The target is PurS, a subunit of phosphoribosylformylglycinamidine synthase from Alphaproteobacteria: MTSEETTFRFKVEVVLKNGVLDPQGEAIKQSININRLGNVLEAKQGKLFELSVSSKNIEYAIKDVEKICSDLLTNSVIEDYKYYEVSE

The starting binder is a 124-residue nanobody: QVQLQESGGGLVQTGGSLRLSCKASGRTFSIGTTAWSRQAPGKQREFVASITRVIDKTYYSGSVKGRFTVSRDNAKETVYLQMNDLKPEDSAVYYCAATRYYRTMNDLSDYDYWGRGTQVTVSS

Predicted complex (target, then binder):
């Protein structure tokens, strides 16, 4: 086990790429408009992940987060991701 | 907050070189990525290049790839844009921008902090 590791926290945002069909977003948009909750021109659904990563330093933590995002959290064909470190 | 100040613009001949600097101050630890953009008269602002903090990953637009190099000096809190083999179509106001994201889609809308710009003019 590592004795020199620190916890790094990240927020990861995952969304569909532009041009990818989002039937759930379209259905939400239609429901908003039918129920007269506003005039919504576009609705897109995404995912938010909060990660706590144990690592030797921030550089290794970022490399781990990149791999987690690309290999597990997103389908690179249809989704994009972005993330940032949370300092508190 | 984060403040950005560009410098190094000027007049240069076709084929010449110029180096721009973007100095950051304030809460610079919150910056994940710094980018360069440019805007020519009558044109929309376009992405040029970016560099992520910590891991120094770089991204370039197709129009500048191979000619421009972005780099970072952590001790000076400064990001540089080395522009080589300049062409008249590179003439623009160059802006530095910063975002908290370590990964972006090279989308200028992800950038919350912007400098005032520095003029680069490339003559024939």
């Amino acid at each position: 086990m590592t004795s020199e590791e620190t916890t790094f926290r990240f927020k990861v945002e995952v969304v569909l790429k532009n041009g990818v069909l989002d039937p759930q977003g379209e259905a939400i948009k239609q429901s908003i408009n039918i129920n007269r909750l506003g005039n919504v021109l576009e609705a897109k659904q995404g995912k938010l992940f909060e990660l706590s990563v144990s690592s030797k330093n921030i550089e290794y933590a970022i490399k781990d987060v990149e791999k987690i995002c690309s290999d597990l959290l997103t389908n690179s064909v249809i989704e994009d991701y972005k993330y940032y470190e949370v300092s508190e | 907050q984060v403040q950005l100040q560009e410098s190094g613009g000027g007049l240069v001949q076709t084929g010449g070189s110029l180096r721009l600097s973007c100095k950051a101050s304030g809460r610079t630890f919150s910056i994940g990525t710094t980018a360069w953009s440019r805007q020519a008269p009558g044109k929309q602002r376009e992405f040029v290049a970016s560099i992520t903090r910590v891991i120094d990953k770089t991204y370039y637009s197709g129009s500048v790839k191979g000619r421009f190099t972005v780099s970072r000096d952590n001790a000076k809190e400064t990001v540089y844009l080395q522009m080589n083999d300049l062409k008249p179509e590179d003439s623009a106001v160059y802006y530095c921008a910063a975002t908290r994201y370590y990964r972006t889609m090279n989308d200028l809308s992800d950038y919350d902090y912007w400098g005032r710009g520095t003029q680069v003019t490339v003559s024939s």

The site combines strand residues of the target (Phe10, Glu13 and Tyr81 to Glu85), a helix (Ile58, Glu59, Ile62 and Glu66) and loop residue Ser87. The nanobody meets it mainly through CDR3, with CDR2 beside the helix. Numbering is sequential along each chain, not by an antibody scheme. All structures and binding changes here are computed, not measured in the lab.

## Variant 1

Binder Arg100 rests against target Tyr84. What does R100F do to the starting design?

Prediction: Computed binding goes down. Phe100 still meets Tyr84, so arginine may offer something beyond that contact, perhaps its positive charge.

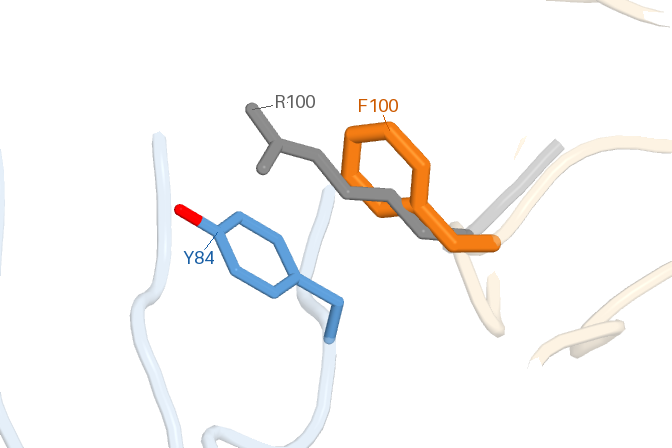
R100F beside target Tyr84, with the old side chain gray, the new one orange and target residues blue. These views use one predicted model apiece and draw its polar contacts as dashes; the text counts only contacts that most of the models share.

## Variant 2

Binder Val54 touches target Glu59 and Ile62, Arg100 touches target Tyr84, and Asp110 forms a salt bridge with target Lys82. Binder Tyr102 lies against target Ile62 and Tyr83, sharing a backbone hydrogen bond with the latter. What follows from V54L, R100H, Y102G and D110E together?

Prediction: Predicted binding is far weaker, and the nanobody cannot be placed reliably. Glycine removes the ring at 102 and may loosen the bonded backbone, but its effect is not isolated.

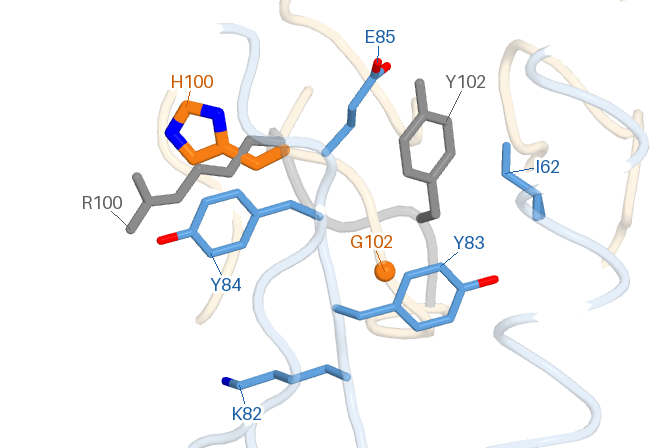
Y102G and R100H laid onto the earlier design's pose, with target Ile62 and Lys82 to Glu85.

## Variant 3

What if R100T replaces the binder's long arginine, next to target Tyr84, with a short polar residue?

Prediction: The mutation is computed to be unfavorable. Thr100 only grazes target Tyr83 and Tyr84, suggesting a loss of reach as well as charge.

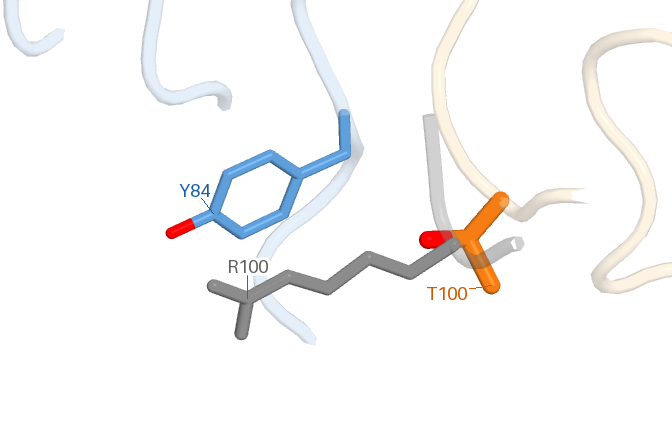
R100T with target Tyr84.

## Variant 4

How does R100W fare, putting a broad indole where binder Arg100 meets target Tyr84?

Prediction: This variant is predicted to bind worse. Trp100 keeps the contact, as phenylalanine does, so an aromatic surface seems a poor substitute for a flexible, positive side chain here.

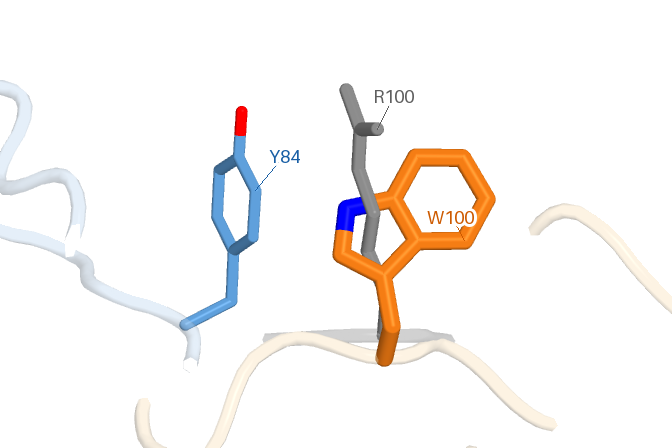
R100W next to target Tyr84.

## Variant 5

Binder Asp110 pairs its negative charge with target Lys82. What is the effect of D110Y?

Prediction: It is predicted to destabilize the complex. Tyr110 touches Lys82 without a salt bridge, and binder Arg103 loses its hydrogen bond to target Tyr81. Packing apparently does not repay these polar losses.

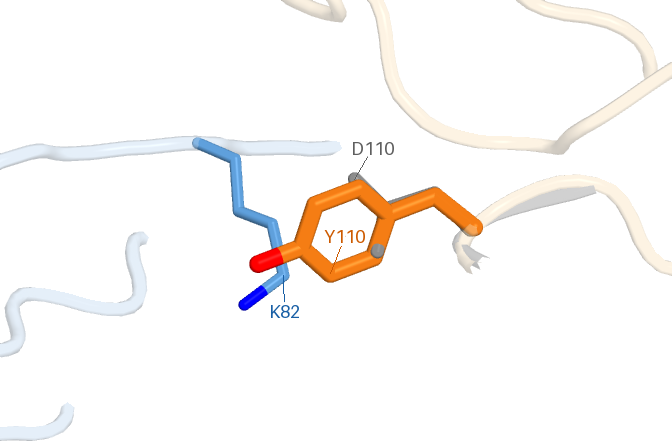
D110Y with target Lys82.

## Variant 6

Binder Ile55 grazes target Ile62, while Arg100 and Met105 contact target Tyr84 and Asp80, respectively. Binder Arg103 lies along target Tyr81 to Tyr83, with a hydrogen bond to Tyr81 and a salt bridge to Glu66. What do I55V, R100V, R103E and M105F do?

Prediction: Computed binding falls. Val55 brushes target Glu59, Val100 stays against Tyr84, and Phe105 finds no lasting partner. Glu103 touches Tyr83 but sits near the likewise negative Glu66, making repulsion one possible cause among several.

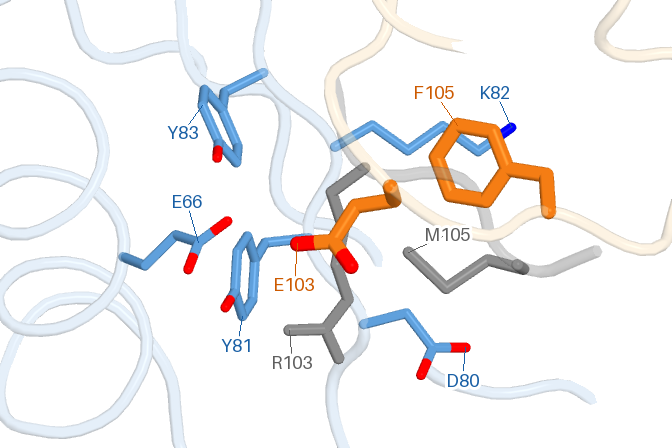
R103E and M105F with target Glu66 and Asp80 to Tyr83.

## Variant 7

Binder Tyr101 hydrogen-bonds to target Glu13 and nestles against it, Lys82, Tyr83 and Tyr84. What happens with Y101N?

Prediction: Predicted binding is weaker. Asn101 retains only the Lys82 contact. It is probably too short to span both stretches of strand as tyrosine does.

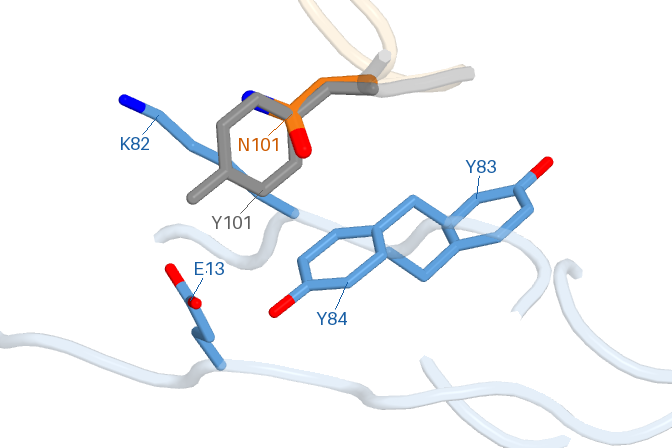
Y101N among target Glu13, Lys82, Tyr83 and Tyr84.

## Variant 8

Binder Val54 meets the target helix, Tyr101 bonds to target Glu13, Arg103 to target Glu66 and Tyr81, and Met105 touches target Asp80. How do V54R, Y101Q, R103I and M105E combine?

Prediction: The set is computed to be unfavorable. Binder Arg54 and Lys57 gain salt bridges to target Glu59 and Glu66, respectively, and binder Thr104 gains hydrogen bonds to Asp80 and Tyr81. However, Gln101 and Ile103 touch only target Lys82, and Glu105 brings negative charge against Asp80. These costs seem to outweigh the new bonds.

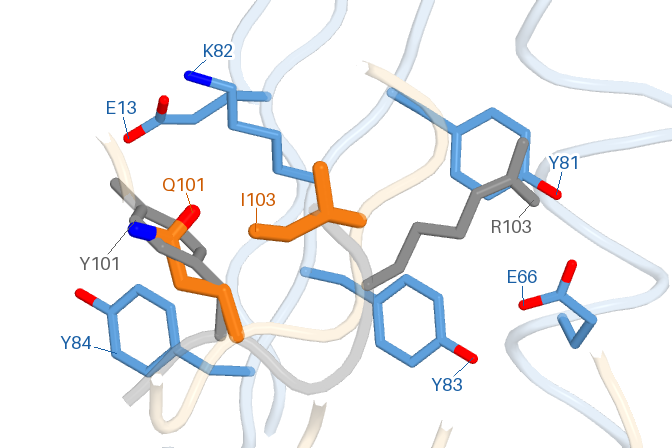
Y101Q and R103I with target Glu13, Glu66 and Tyr81 to Tyr84.

## Variant 9

What comes of D110W, which swaps the binder's salt-bridge partner for target Lys82 for a large ring?

Prediction: The nanobody is predicted to bind worse. Trp110 leans on Lys82, and the hydrogen bond from binder Arg103 to target Tyr81 again disappears. Both aromatic mutations point to a preference for the charge pair.

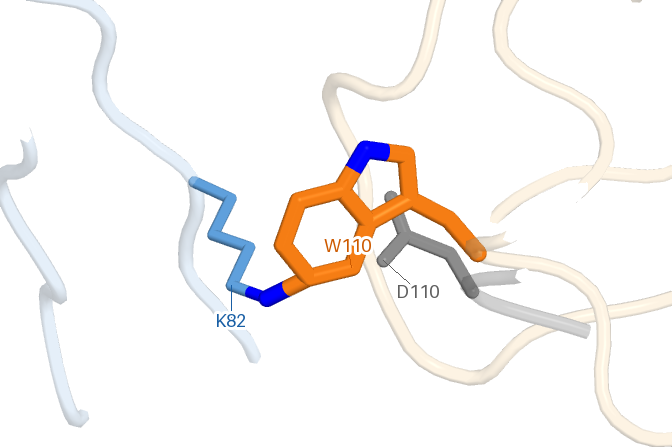
D110W beside target Lys82.

## Variant 10

Binder Ile55 skims target Ile62, Arg100 meets target Tyr84, Tyr101 spans the target strands, and Asp110 pairs with target Lys82. What results from I55R, R100N, Y101A and D110F?

Prediction: Computed binding goes down sharply, leaving no dependable arrangement to inspect. Positions 100, 101 and 110 are each sensitive alone, so their losses may accumulate.

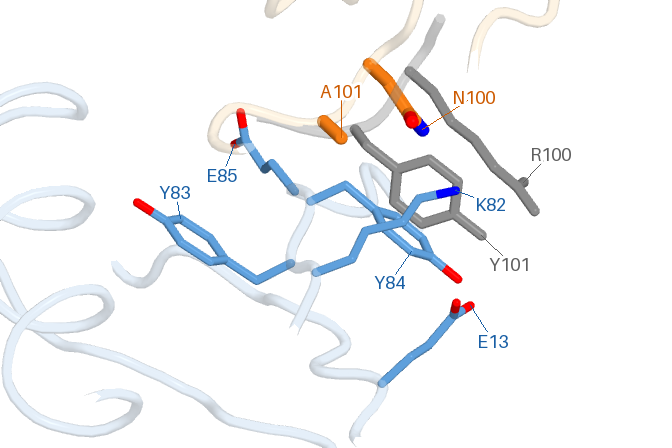
Y101A and R100N with target Glu13 and Lys82 to Glu85.

## Variant 11

Binder Arg103 bonds to target Glu66 and Tyr81 and also contacts Lys82 and Tyr83. What does R103F change?

Prediction: Predicted binding is about the same, and the starting design remains the running best. Phe103 sits against Tyr81 and Tyr83 without either polar bond. Aromatic packing may compensate, or those bonds may contribute little overall.

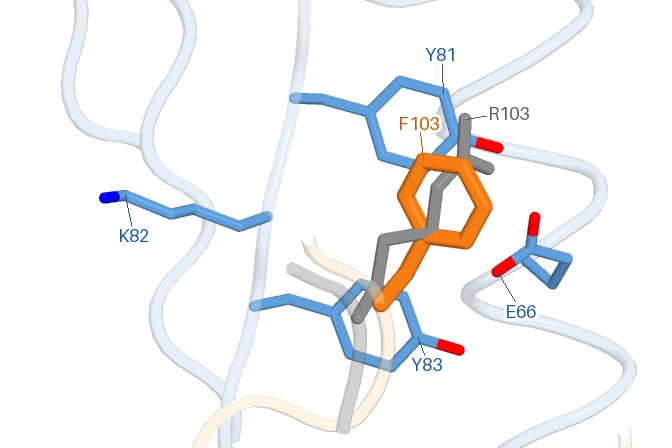
R103F with target Glu66, Tyr81, Lys82 and Tyr83.

## Variant 12

Binder Tyr102 covers target Ile62 and Tyr83 and pairs with the Tyr83 backbone. How does the complex respond to Y102D?

Prediction: The mutation is predicted to destabilize it greatly, and no trustworthy binding geometry emerges. A short, charged side chain probably suits this hydrophobic patch poorly, since burying a carboxylate is costly.

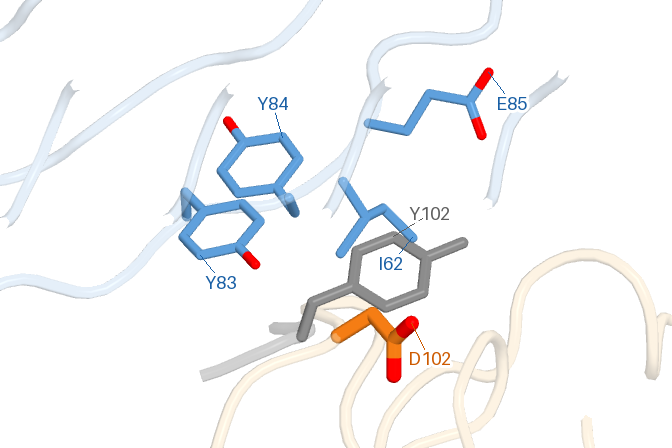
Y102D laid onto the earlier design's pose, with target Ile62, Tyr83, Tyr84 and Glu85.

## Variant 13

What about R103N, which puts a small amide where binder Arg103 runs along target Tyr81 to Tyr83 and reaches Glu66?

Prediction: Computed binding goes up, and R103N is carried forward in the running best. Asn103 gives up the salt bridge but hydrogen-bonds to the backbone of Tyr81 and Tyr83, while touching Lys82 and Tyr83. Binder Tyr102 also gains a hydrogen bond to target Glu85. An amide both donates and accepts hydrogen bonds, which likely suits the strand's exposed backbone.

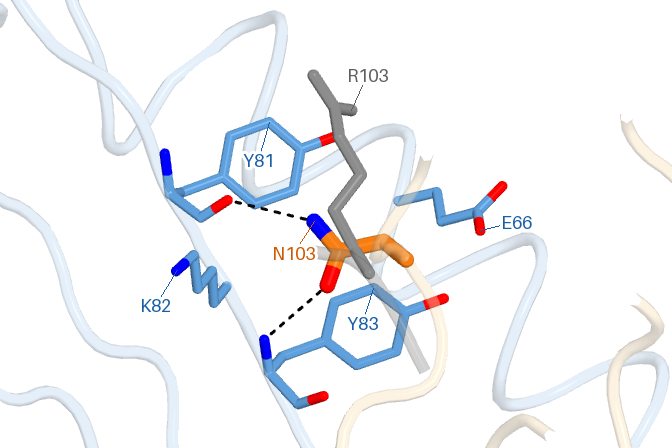
R103N with target Glu66, Tyr81, Lys82 and Tyr83.

## Variant 14

Binder Lys57 brushes target Glu66, Tyr101 bonds to target Glu13, and Tyr102 contacts target Ile62, Tyr83 and Glu85. Binder Asp107 has no consistent partner. What do K57R, Y101F, Y102D and D107T do to the running best?

Prediction: The variant is predicted to bind far worse, and its placement is uncertain. Y102D is the likeliest cause given its effect alone, though Phe101 also lacks the hydroxyl for bonding to Glu13.

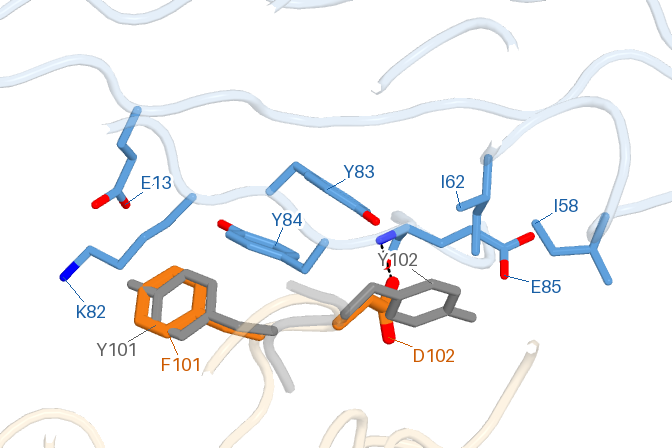
Y101F and Y102D with target Glu13, Ile58, Ile62 and Lys82 to Glu85.

## Variant 15

Binder Tyr102 touches target Ile62 and hydrogen-bonds to Glu85 and the Tyr83 backbone. Where does Y102I lead?

Prediction: Predicted binding is stronger, so Y102I joins R103N in the running best. Ile102 loses the Glu85 bond, keeps the backbone bond, and fits against target Phe10, Ile62, Tyr83 and Tyr84. Hydrophobic fit between helix and strand appears to matter more here than a ring or hydroxyl.

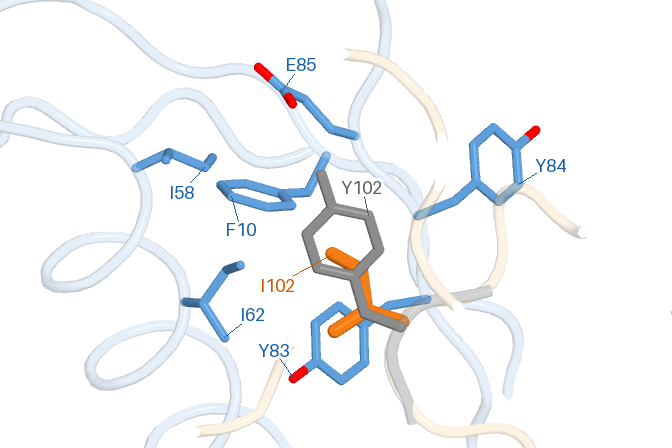
Y102I among target Phe10, Ile58, Ile62 and Tyr83 to Glu85.

## Variant 16

Binder Ser30 grazes target Ser87, Tyr101 bonds to target Glu13, Ile102 occupies the hydrophobic patch, and Asn103 bonds to the target backbone. How do S30T, Y101N, I102T and N103K fare?

Prediction: Together they are computed to be highly unfavorable, with no convincing docked structure. Changing three adjacent contact residues plausibly undoes the hold on the strand, though their shares cannot be separated.

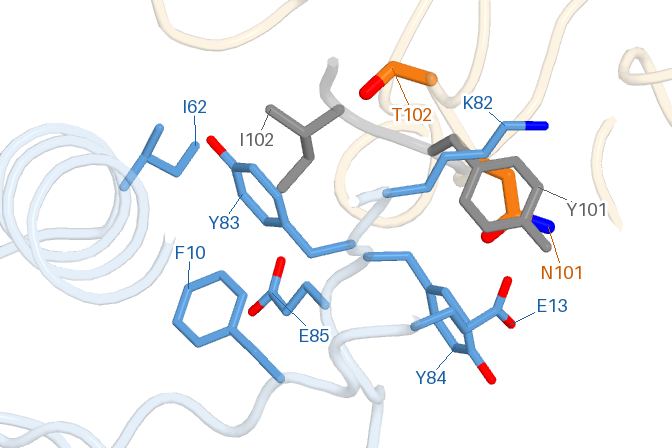
I102T and Y101N laid onto the earlier design's pose, with target Phe10, Glu13, Ile62 and Lys82 to Glu85.

## Variant 17

Binder Phe29 skims target Ser87 and Arg100 meets target Tyr84, while binder Met105 and Asp112 make no persistent contact in the running best. What is the effect of F29S, R100K, M105K and D112A?

Prediction: They are predicted to stabilize the complex, and all four are kept. Lys100 still meets Tyr84, the other three lack regular partners, and binder Ile102 loses touch with target Phe10. The contacts do not explain the gain. A more positive CDR3 might suit the site's acidic residues, but no single mutation can be credited.

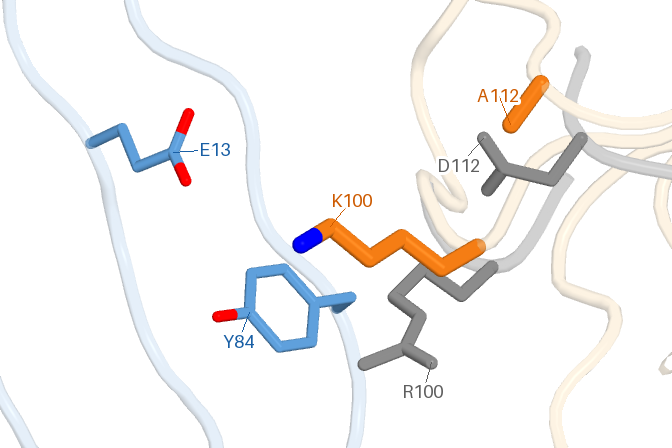
R100K and D112A with target Glu13 and Tyr84.

## The resulting design

The overall best carries F29S, R100K, Y102I, R103N, M105K and D112A: QVQLQESGGGLVQTGGSLRLSCKASGRTSSIGTTAWSRQAPGKQREFVASITRVIDKTYYSGSVKGRFTVSRDNAKETVYLQMNDLKPEDSAVYYCAATKYINTKNDLSDYAYWGRGTQVTVSS

It is predicted to bind far better than the start, with a confidently modelled interface. Binder Asp107 now joins Asp110 in forming salt bridges to target Lys82, and binder Val54 rests against target Ile58 and Ile62.

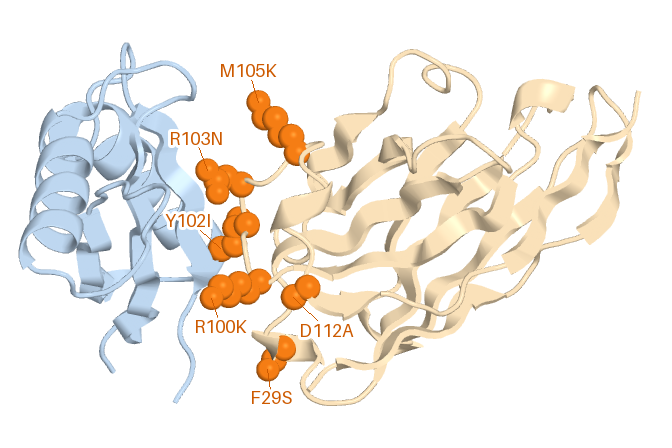
The whole final complex, with the target pale blue, the binder pale orange and side chains that differ from the start as orange spheres.

## What does this target want from a binder?

The predictions favor a CDR3 that follows target Tyr81 to Tyr84, with binder positions 101 to 103 at its center. Tyrosine at 101 spans the strands and bonds to target Glu13. Isoleucine at 102 supplies hydrophobic contact with target Ile62 while its backbone pairs with Tyr83. Asparagine at 103 bonds to the target backbone and is preferred over a salt-bridging arginine.

Around this core, the predictions favor a long, positive side chain at binder position 100, beside target Tyr84, and aspartate at 110, facing target Lys82. They disfavor aromatic replacements at either position, threonine at 100, a shortened side chain at 101 and, most strongly among single mutations, aspartate at 102.